The target is thiosulfate oxidation carrier protein SoxY, from unclassified Gammaproteobacteria.

Target sequence: MQRRTFLGATLAAAECALLAGAGLLKPQRALAAWPAAAFNAETLDAALRALSGGAPISDSDAIVLQAPEQAADGRTVPVDVISKIPGTRSIALLSEKNPFPALSRFELTPAVSPSLSARIKMGGTGRVVALVEADGRYYSTSRRVEVAVGGC

Starting minibinder: DVDVTITVDGNDVTIDIDNDSEDRYTDVIVKITNDDGEASVTIYFFVPPDGDETVTLTFKNLSISKDDLEIEIEIYVQ

Predicted starting complex, target first:
Amino acid sequence: MQRRTFLGATLAAAECALLAGAGLLKPQRALAAWPAAAFNAETLDAALRALSGGAPISDSDAIVLQAPEQAADGRTVPVDVISKIPGTRSIALLSEKNPFPALSRFELTPAVSPSLSARIKMGGTGRVVALVEADGRYYSTSRRVEVAVGGC
Amino acid sequence: DVDVTITVDGNDVTIDIDNDSEDRYTDVIVKITNDDGEASVTIYFFVPPDGDETVTLTFKNLSISKDDLEIEIEIYVQ
């Protein structure tokens, strides 16, 4: 085991302490960093608008998104993303047919490789989308994945 | 109930989040920073009920020992 243990596995219980320590009844929502509008969005377009703050999103083949054309099990679909866009500072993953399409968002400093390998849950046959932010601009690419048994 | 596992192997960091709730999404924020702060990633996960997500990231330009990383995890369950 190679993680720092002082914060690692214990926060599930400690987040009740965040409720009490801050004197806020909803402390996780009081943390301004959580992008609630994006994650609570129920359509792909709404999630993308929330992540981009309404800015235009350009299609880009400088984002390498790898996903299978067909997935036997939608509960664990492998997805790889590599951004070749200079200045990439965030990557988000979305799945069009999930009840809440936004799955995750990664904010990176330049010393972190702008690439990730993920296993995601897809709600059904549809697009997997990678949204990249670089230098205040937004770029995306998508791949259609057919799901034989959905994760819903 | 949410289980978060973080594994470091060389420059690769793997984050595995398992949401055992049958009916609730879980908000998870993971922040990983090297000891001088130059390499940092903040990850927001929205994990469906009975779901898990696994992500592997690579820290470039760093010979990372596990002792060089600070890891902060914040979990909000509704």
């Amino acid at each position: 085991m190679q993680r720092r243990t002082f914060l690692g596995a214990t926060l599930a219980a400690a987040e009740c302490a965040l409720l009490a320590g801050a004197g806020l009844l909803k402390p996780q929502r009081a943390l301004a960093a959580w992008p609630a509008a994006a994650f609570n969005a129920e359509t792909l377009d709404a999630a993308l608008r929330a992540l981009s703050g309404g800015a235009p999103i350009s299609d880009s083949d400088a984002i390498v998104l790898q996903a299978p054309e067909q997935a036997a099990d939608g509960r664990t679909v492998p997805v790889d993303v590599i951004s070749k866009i200079p200045g990439t500072r965030s990557i988000a993953l979305l799945s069009e047919k999930n009840p809440f399409p936004a799955l995750s968002r990664f904010e990176l400093t330049p010393a972190v490789s702008p690439s990730l390998s993920a296993r995601i849950k897809m709600g059904g046959t549809g697009r997997v989308v990678a949204l990249v932010e670089a230098d205040g601009r937004y770029y995306s690419t998508s791949r259609r994945v057919e799901v034989a048994v959905g994760g819903c | 109930d949410v289980d978060v596992t973080i594994t470091v192997d060389g420059n690769d960091v793997t984050i595995d989040i398992d949401n055992d709730s049958e009916d609730r999404y879980t908000d998870v924020i993971v922040k990983i920073t090297n000891d001088d702060g130059e390499a940092s990633v903040t990850i927001y996960f929205f994990v469906p009920p009975d779901g898990d997500e696994t992500v592997t990231l690579t820290f470039k330009n760093l010979s990372i020992s596990k002792d060089d990383l600070e890891i902060e995890i914040e979990i909000y369950v509704q």

Every structure and binding outcome here comes from computation rather than experiment.

E53Q with Y76E is predicted to tighten the binder's hold relative to the starting template. On binder strand 5, Glu53 only grazes the target, whereas Gln53 hydrogen-bonds to the backbone of target Leu103, plausibly because an amide can donate a bond that a carboxylate cannot. Position 76 trades target Arg29 for Gln2. Neither substitution is isolated, and both enter the template.

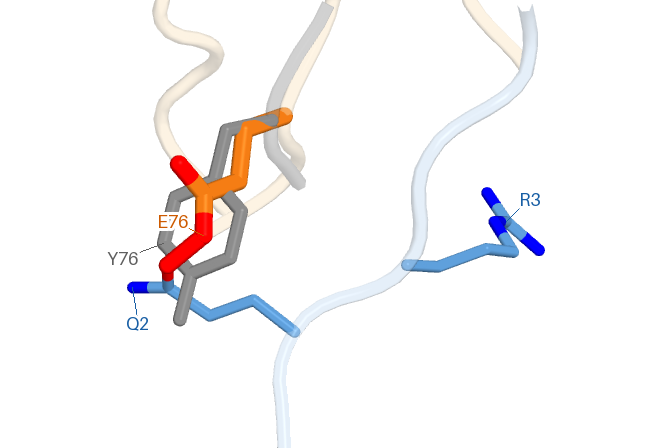
Y76E near target Gln2 and Arg3, with the old side chain gray, the new one orange and target residues blue. Each close-up shows one of several predicted models, with close polar atoms joined by dashes; the text counts only contacts that most of the models share.

There is reason to expect that I6L with E76P weakens binding. Binder position 6 gives up a faint touch on target Glu15, and Pro76 loses target Gln2. Proline also lacks a backbone NH and may disturb strand 6. The template stays.

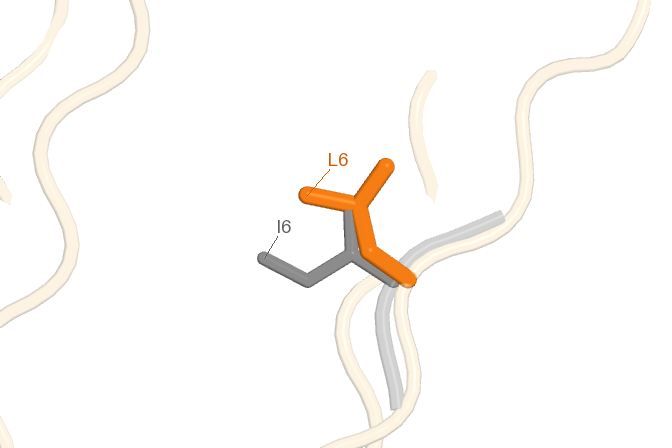
I6L, with no target residue close enough to draw.

The computed outcome for D52S with V55A is a gain over the template. Binder position 52 stays peripheral. Ala55 keeps target Phe106 while releasing Ala118, and binder Phe45 and Gln53 now rest against target Phe106 and Leu103, respectively. A smaller residue at 55 may let its neighbors settle closer. Both substitutions carry forward.

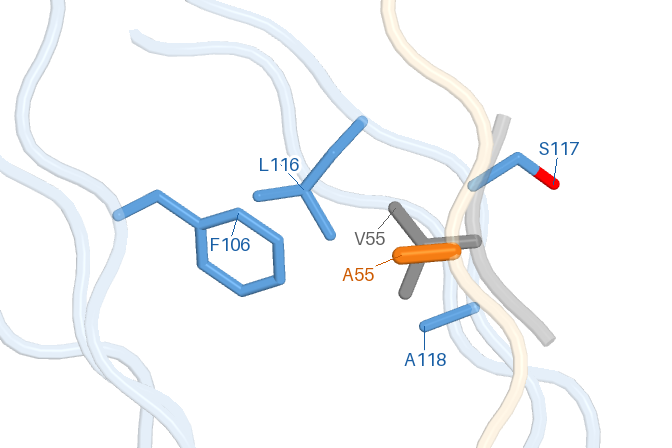
V55A beside target Phe106, Leu116, Ser117 and Ala118.

In the modelled complex, the E38L and I73E design is predicted to bind far less favorably than the template. Binder loop position 38 keeps its backbone hydrogen bond to target Thr109, but the pose shifts and binder Glu72 and Glu74 lose target Leu31. Ile73 hardly reaches the target, so a charge there may instead unsettle the binder's fold.

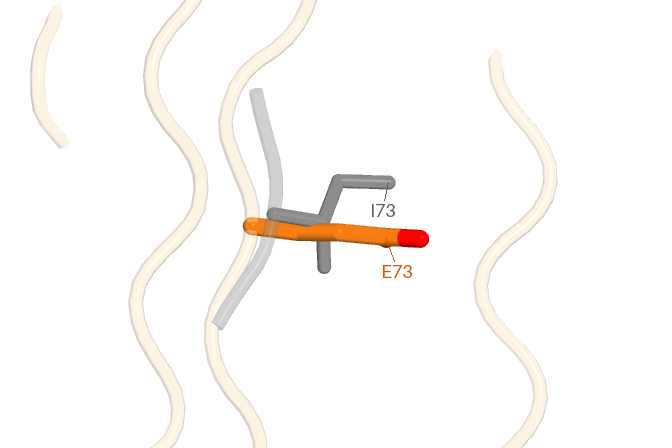
I73E, with no target residue close enough to draw.

F46Y with F59L is expected to come out far behind the template. Phe46, on binder strand 4, sits against target Trp34, Phe39 and Phe100. Tyr46 loses Trp34 and gains Leu103 as the pose shifts, so its hydroxyl may suit this aromatic cluster poorly. Binder Leu59 retains target Val112 but could also contribute.

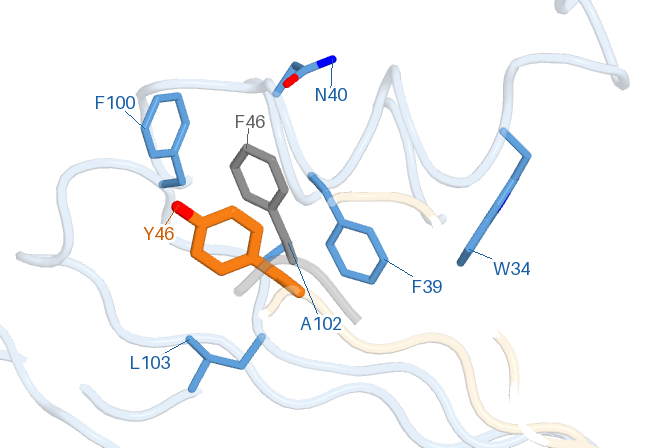
F46Y among target Trp34, Phe39, Phe100 and Leu103.

As for E38A with E72D, the design is predicted to bind much like the template. Binder Ala38 still bonds to target Thr109, since that bond uses the binder's backbone. The shorter Asp72 keeps target Leu31 and adds Phe6. Neither substitution is kept.

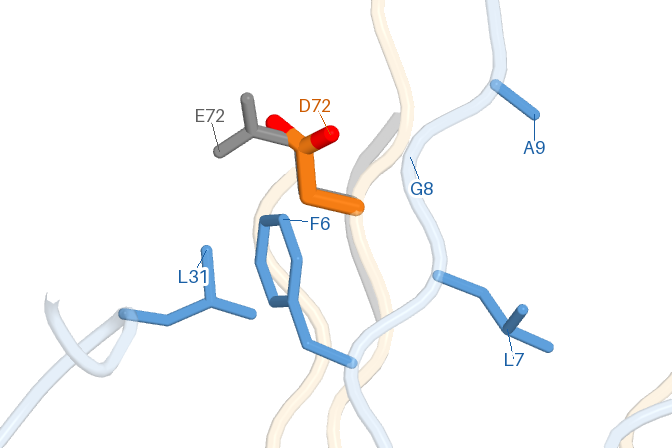
E72D near target Phe6 and Leu31.

S40N with A55W leaves the modelled hold far looser. Binder Asn40 preserves the hydrogen bonds to target Thr109 and adds packing there. Trp55 reaches target Ser104 and Ala118 as well as Phe106, but the pose shifts and binder Phe45 loses Phe106. The bulky indole probably crowds a close-fitting spot.

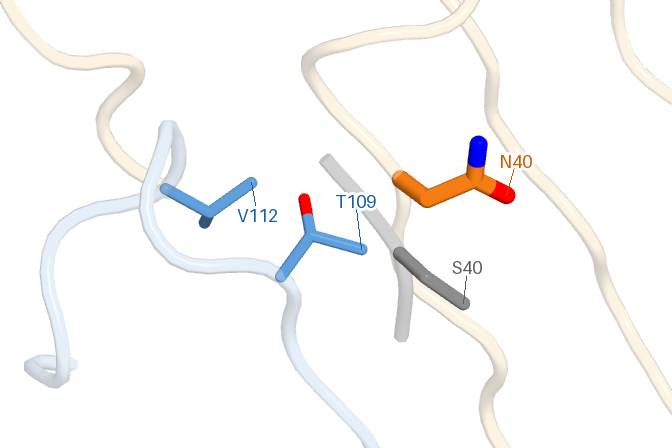
S40N beside target Thr109 and Val112.

E38K with F46M is expected to make binding neither stronger nor weaker. Binder Lys38 keeps the backbone bond despite the reversed charge. Flexible, nonpolar Met46 retains target Trp34, Phe39 and Phe100, suggesting that no ring is required. The template is unchanged.

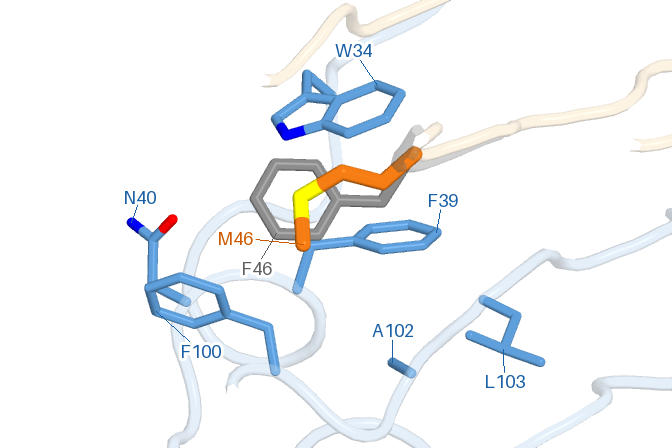
F46M among target Trp34, Phe39 and Phe100.

The predicted outcome for E38K with F46K is a wash against the template. Binder Lys46 meets the same target aromatics and keeps the backbone bond to target Leu103. Its methylene chain can plausibly lie along the rings, with the amine either exposed or drawn to a ring face.

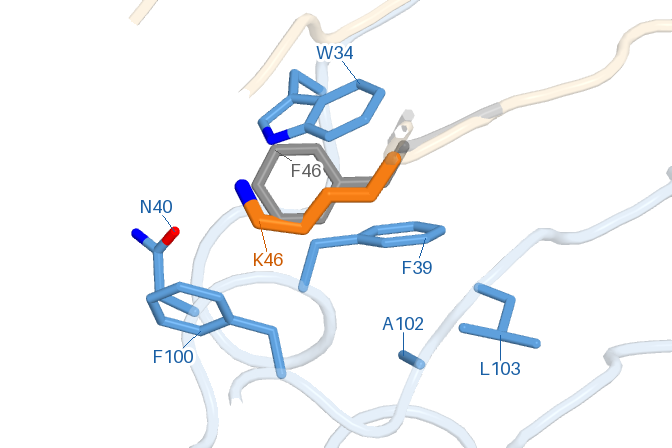
F46K among target Trp34, Phe39 and Phe100.

In the modelled complex, the F45W and F59L design is predicted to bind less favorably than the template. Binder Trp45 exchanges target Phe106 for Ser104, and binder Gln53 loses its hold on target Leu103, perhaps displaced by the larger ring. Leu59 again keeps target Val112, though its presence in another losing design leaves it under suspicion.

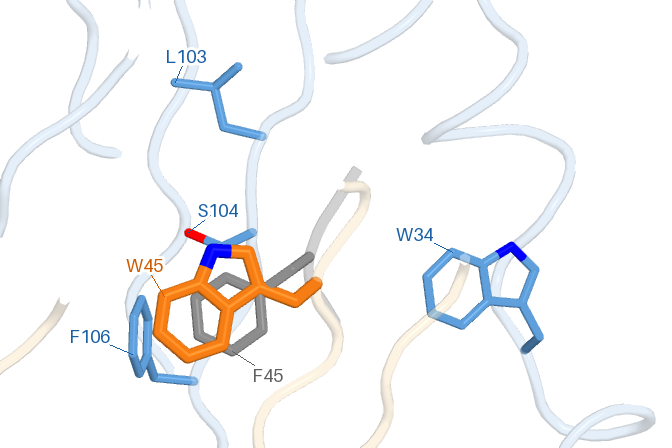
F45W near target Leu103, Ser104 and Phe106.

A55K with I75L is expected to fall far behind the template. Where binder Ala55 nestles against target Phe106, Lys55 only skims the surface, and binder Phe45 loses Phe106 too. Leu75 gains target Leu18, evidently without compensating. Like tryptophan, lysine may be too large for position 55.

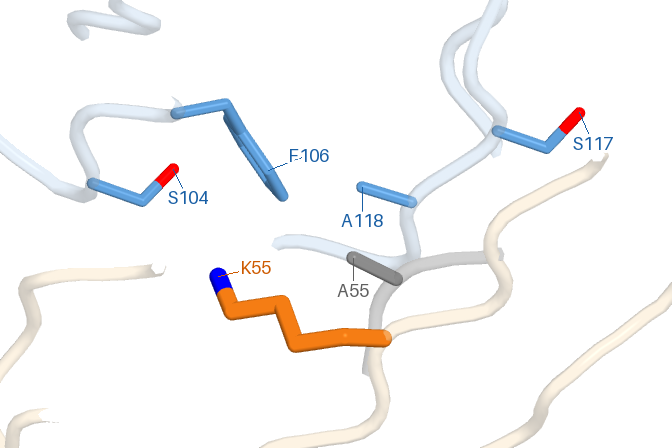
A55K near target Ser104, Phe106, Ser117 and Ala118.

With F46E and I75V, the design is predicted to bind far more loosely. Binder Glu46 keeps target Phe39 but loses Trp34 and Phe100, while position 75 has no lasting contact before or after. Since lysine is tolerated at 46, the likely trouble is a shorter, negatively charged side chain against electron-rich rings.

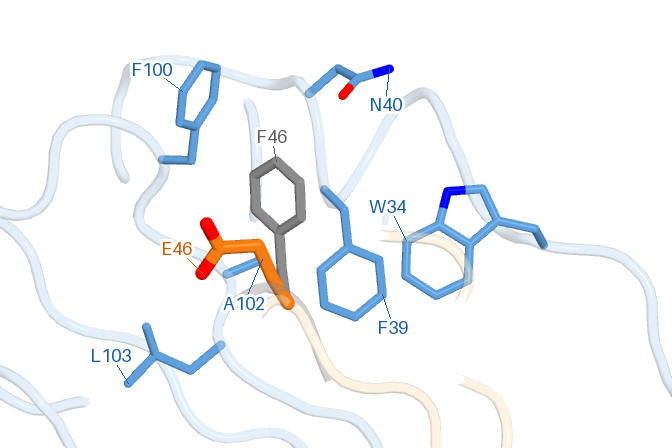
F46E among target Trp34, Phe39 and Phe100.

L57A with I71L loosens the predicted hold relative to the template. On binder strand 5, Leu57 lies against target Phe106, which Ala57 no longer reaches. Binder position 71 also swaps its contact with target Leu18 for glancing ones. Either loss of hydrophobic packing could account for the result.

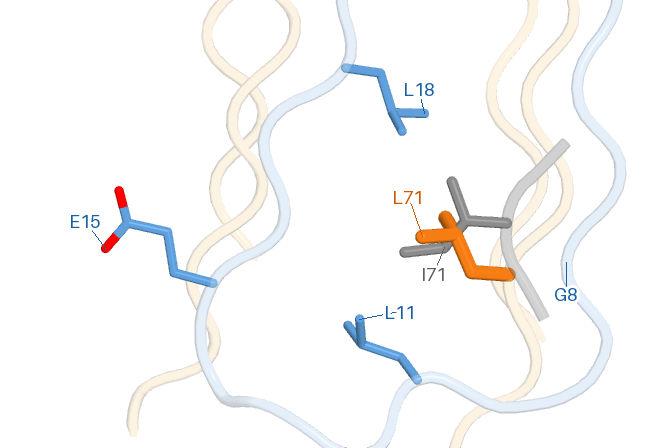
I71L near target Gly8, Leu11, Glu15 and Leu18.

There is reason to expect that D27G with E72D leaves binding about as it is. Binder Gly27 largely gives up target Trp34, but binder Glu76 picks it up, which may compensate. Asp72 keeps target Leu31. The template stays.

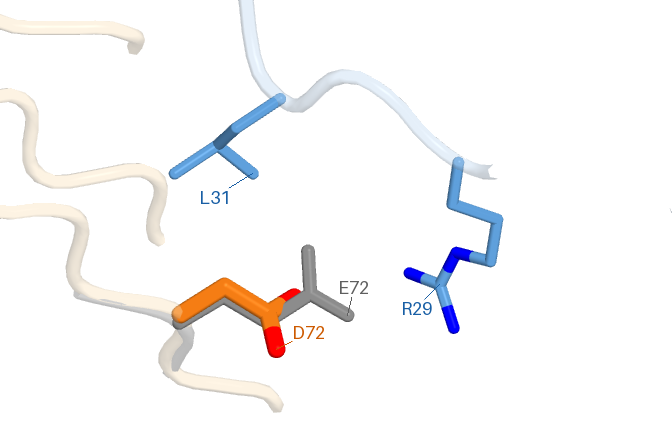
E72D near target Arg29 and Leu31.

The computed outcome for I43A with K66L is a gain. On binder strand 4, Ala43 still touches target Phe106, and binder Phe45 adds target Ser104. Loop position 66 has no lasting contact as lysine or leucine. Less bulk at 43 may improve the fit, though the contacts explain little. Both substitutions join the template.

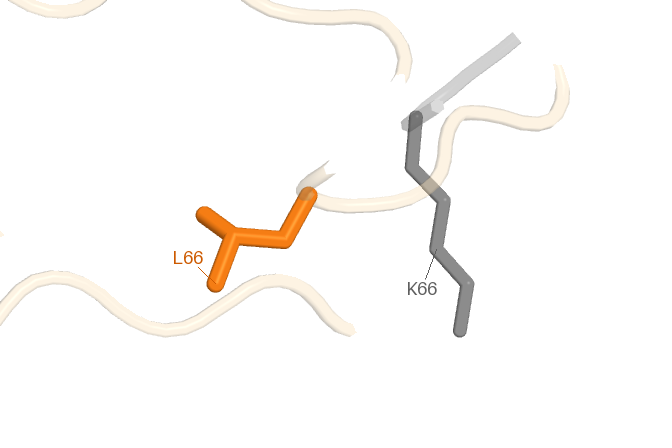
K66L, with no target residue close enough to draw.

In the modelled complex, the I29L and E72A design is predicted to bind about as favorably as this new template. Binder Ile29 touches target Leu31, Ala32 and Trp34, whereas Leu29 merely brushes Ala32, and binder Ala72 loses Leu31. These contacts appear to contribute little.

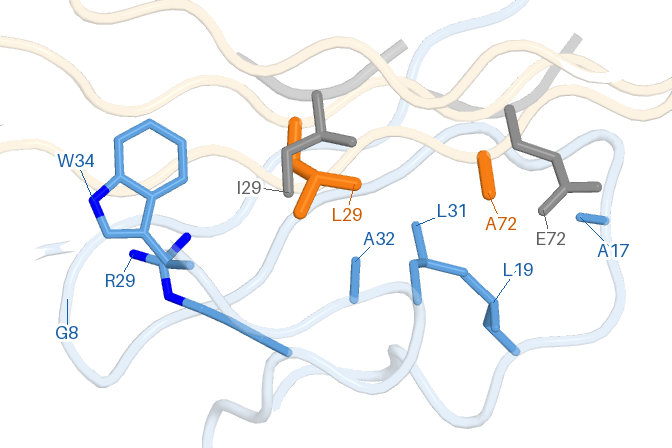
I29L and E72A near target Leu31, Ala32 and Trp34.

F46L with Q78N is expected to come out level with the template. Binder Leu46 retains all the contacts of Phe46, again suggesting that an aliphatic chain can serve the target's aromatic cluster. The binder's terminal position 78 makes no lasting contact either way.

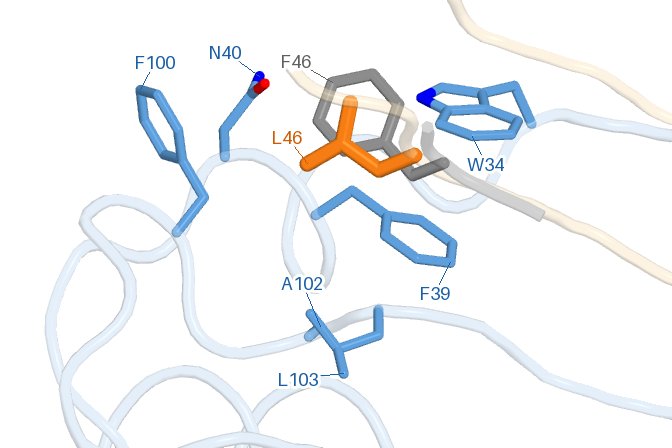
F46L among target Trp34, Phe39 and Phe100.

As for E38W with G51D, the design is predicted to bind more loosely than the template. Binder Trp38 keeps its backbone bond and reaches target Ala111, but binder Ala39 loses that same residue. Binder Asp51 comes against target Lys121, a favorable pairing of charges, yet replacing glycine may strain the backbone. The cause remains uncertain.

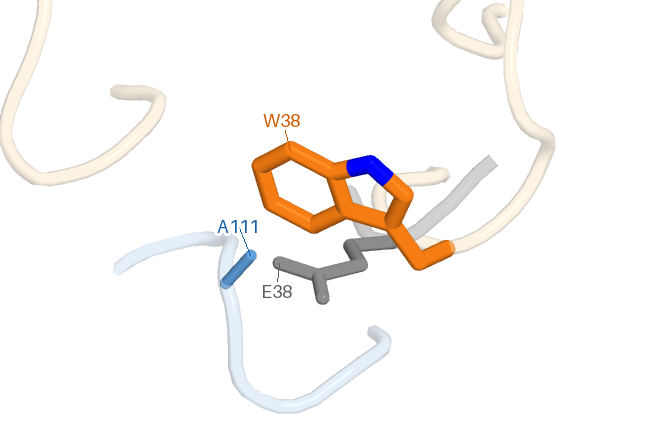
E38W beside target Ala111.

The best design carries I43A, D52S, E53Q, V55A, K66L and Y76E. Its interface is modelled with confidence, and its predicted binding is far better than that of the starting binder.

Final sequence: DVDVTITVDGNDVTIDIDNDSEDRYTDVIVKITNDDGEASVTAYFFVPPDGSQTATLTFKNLSISLDDLEIEIEIEVQ

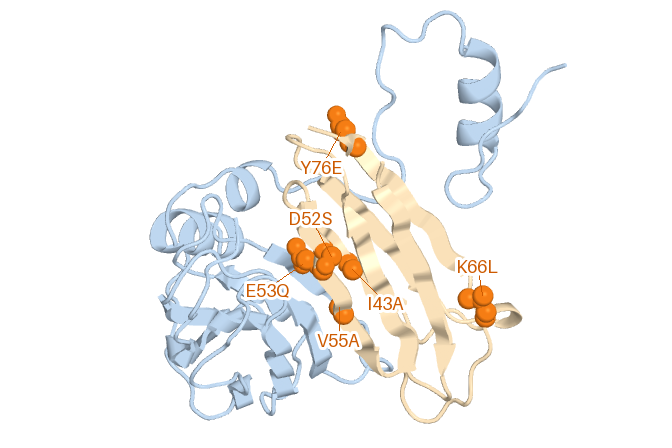
The final complex, with the target pale blue, the binder pale orange and side chains that differ from the start as orange spheres.

The predictions favor a binder that pairs its strands with the target's. Binder residues 40, 42, 44 and 46 make backbone bonds to target Thr109, Glu107, Arg105 and Leu103, while 54, 56, 58 and 60 bond to target Arg119, Ser117, Ser113 and Ala111. Around target Phe106, the favored arrangement combines small residues at binder 43 and 55 with larger hydrophobic ones, Phe45 and Leu57. An amide at binder 53 adds a bond to the target's Leu103 backbone.

Target Trp34, Phe39 and Phe100 appear to want hydrocarbon surface at binder 46, which phenylalanine, leucine, methionine or lysine can supply. Binder Tyr44 also covers Trp34 and Phe39, although it is never varied. Binder position 38 accepts glutamate, alanine or lysine, and 72 tolerates shortening.

Because the substitutions come in pairs, the warnings are inferences. The predictions disfavor large residues at binder 55, tryptophan at 45, tyrosine or glutamate at 46, trimming Leu57, and a charge at 73 or proline at 76. They also give reason to keep binder Phe59 against target Val112.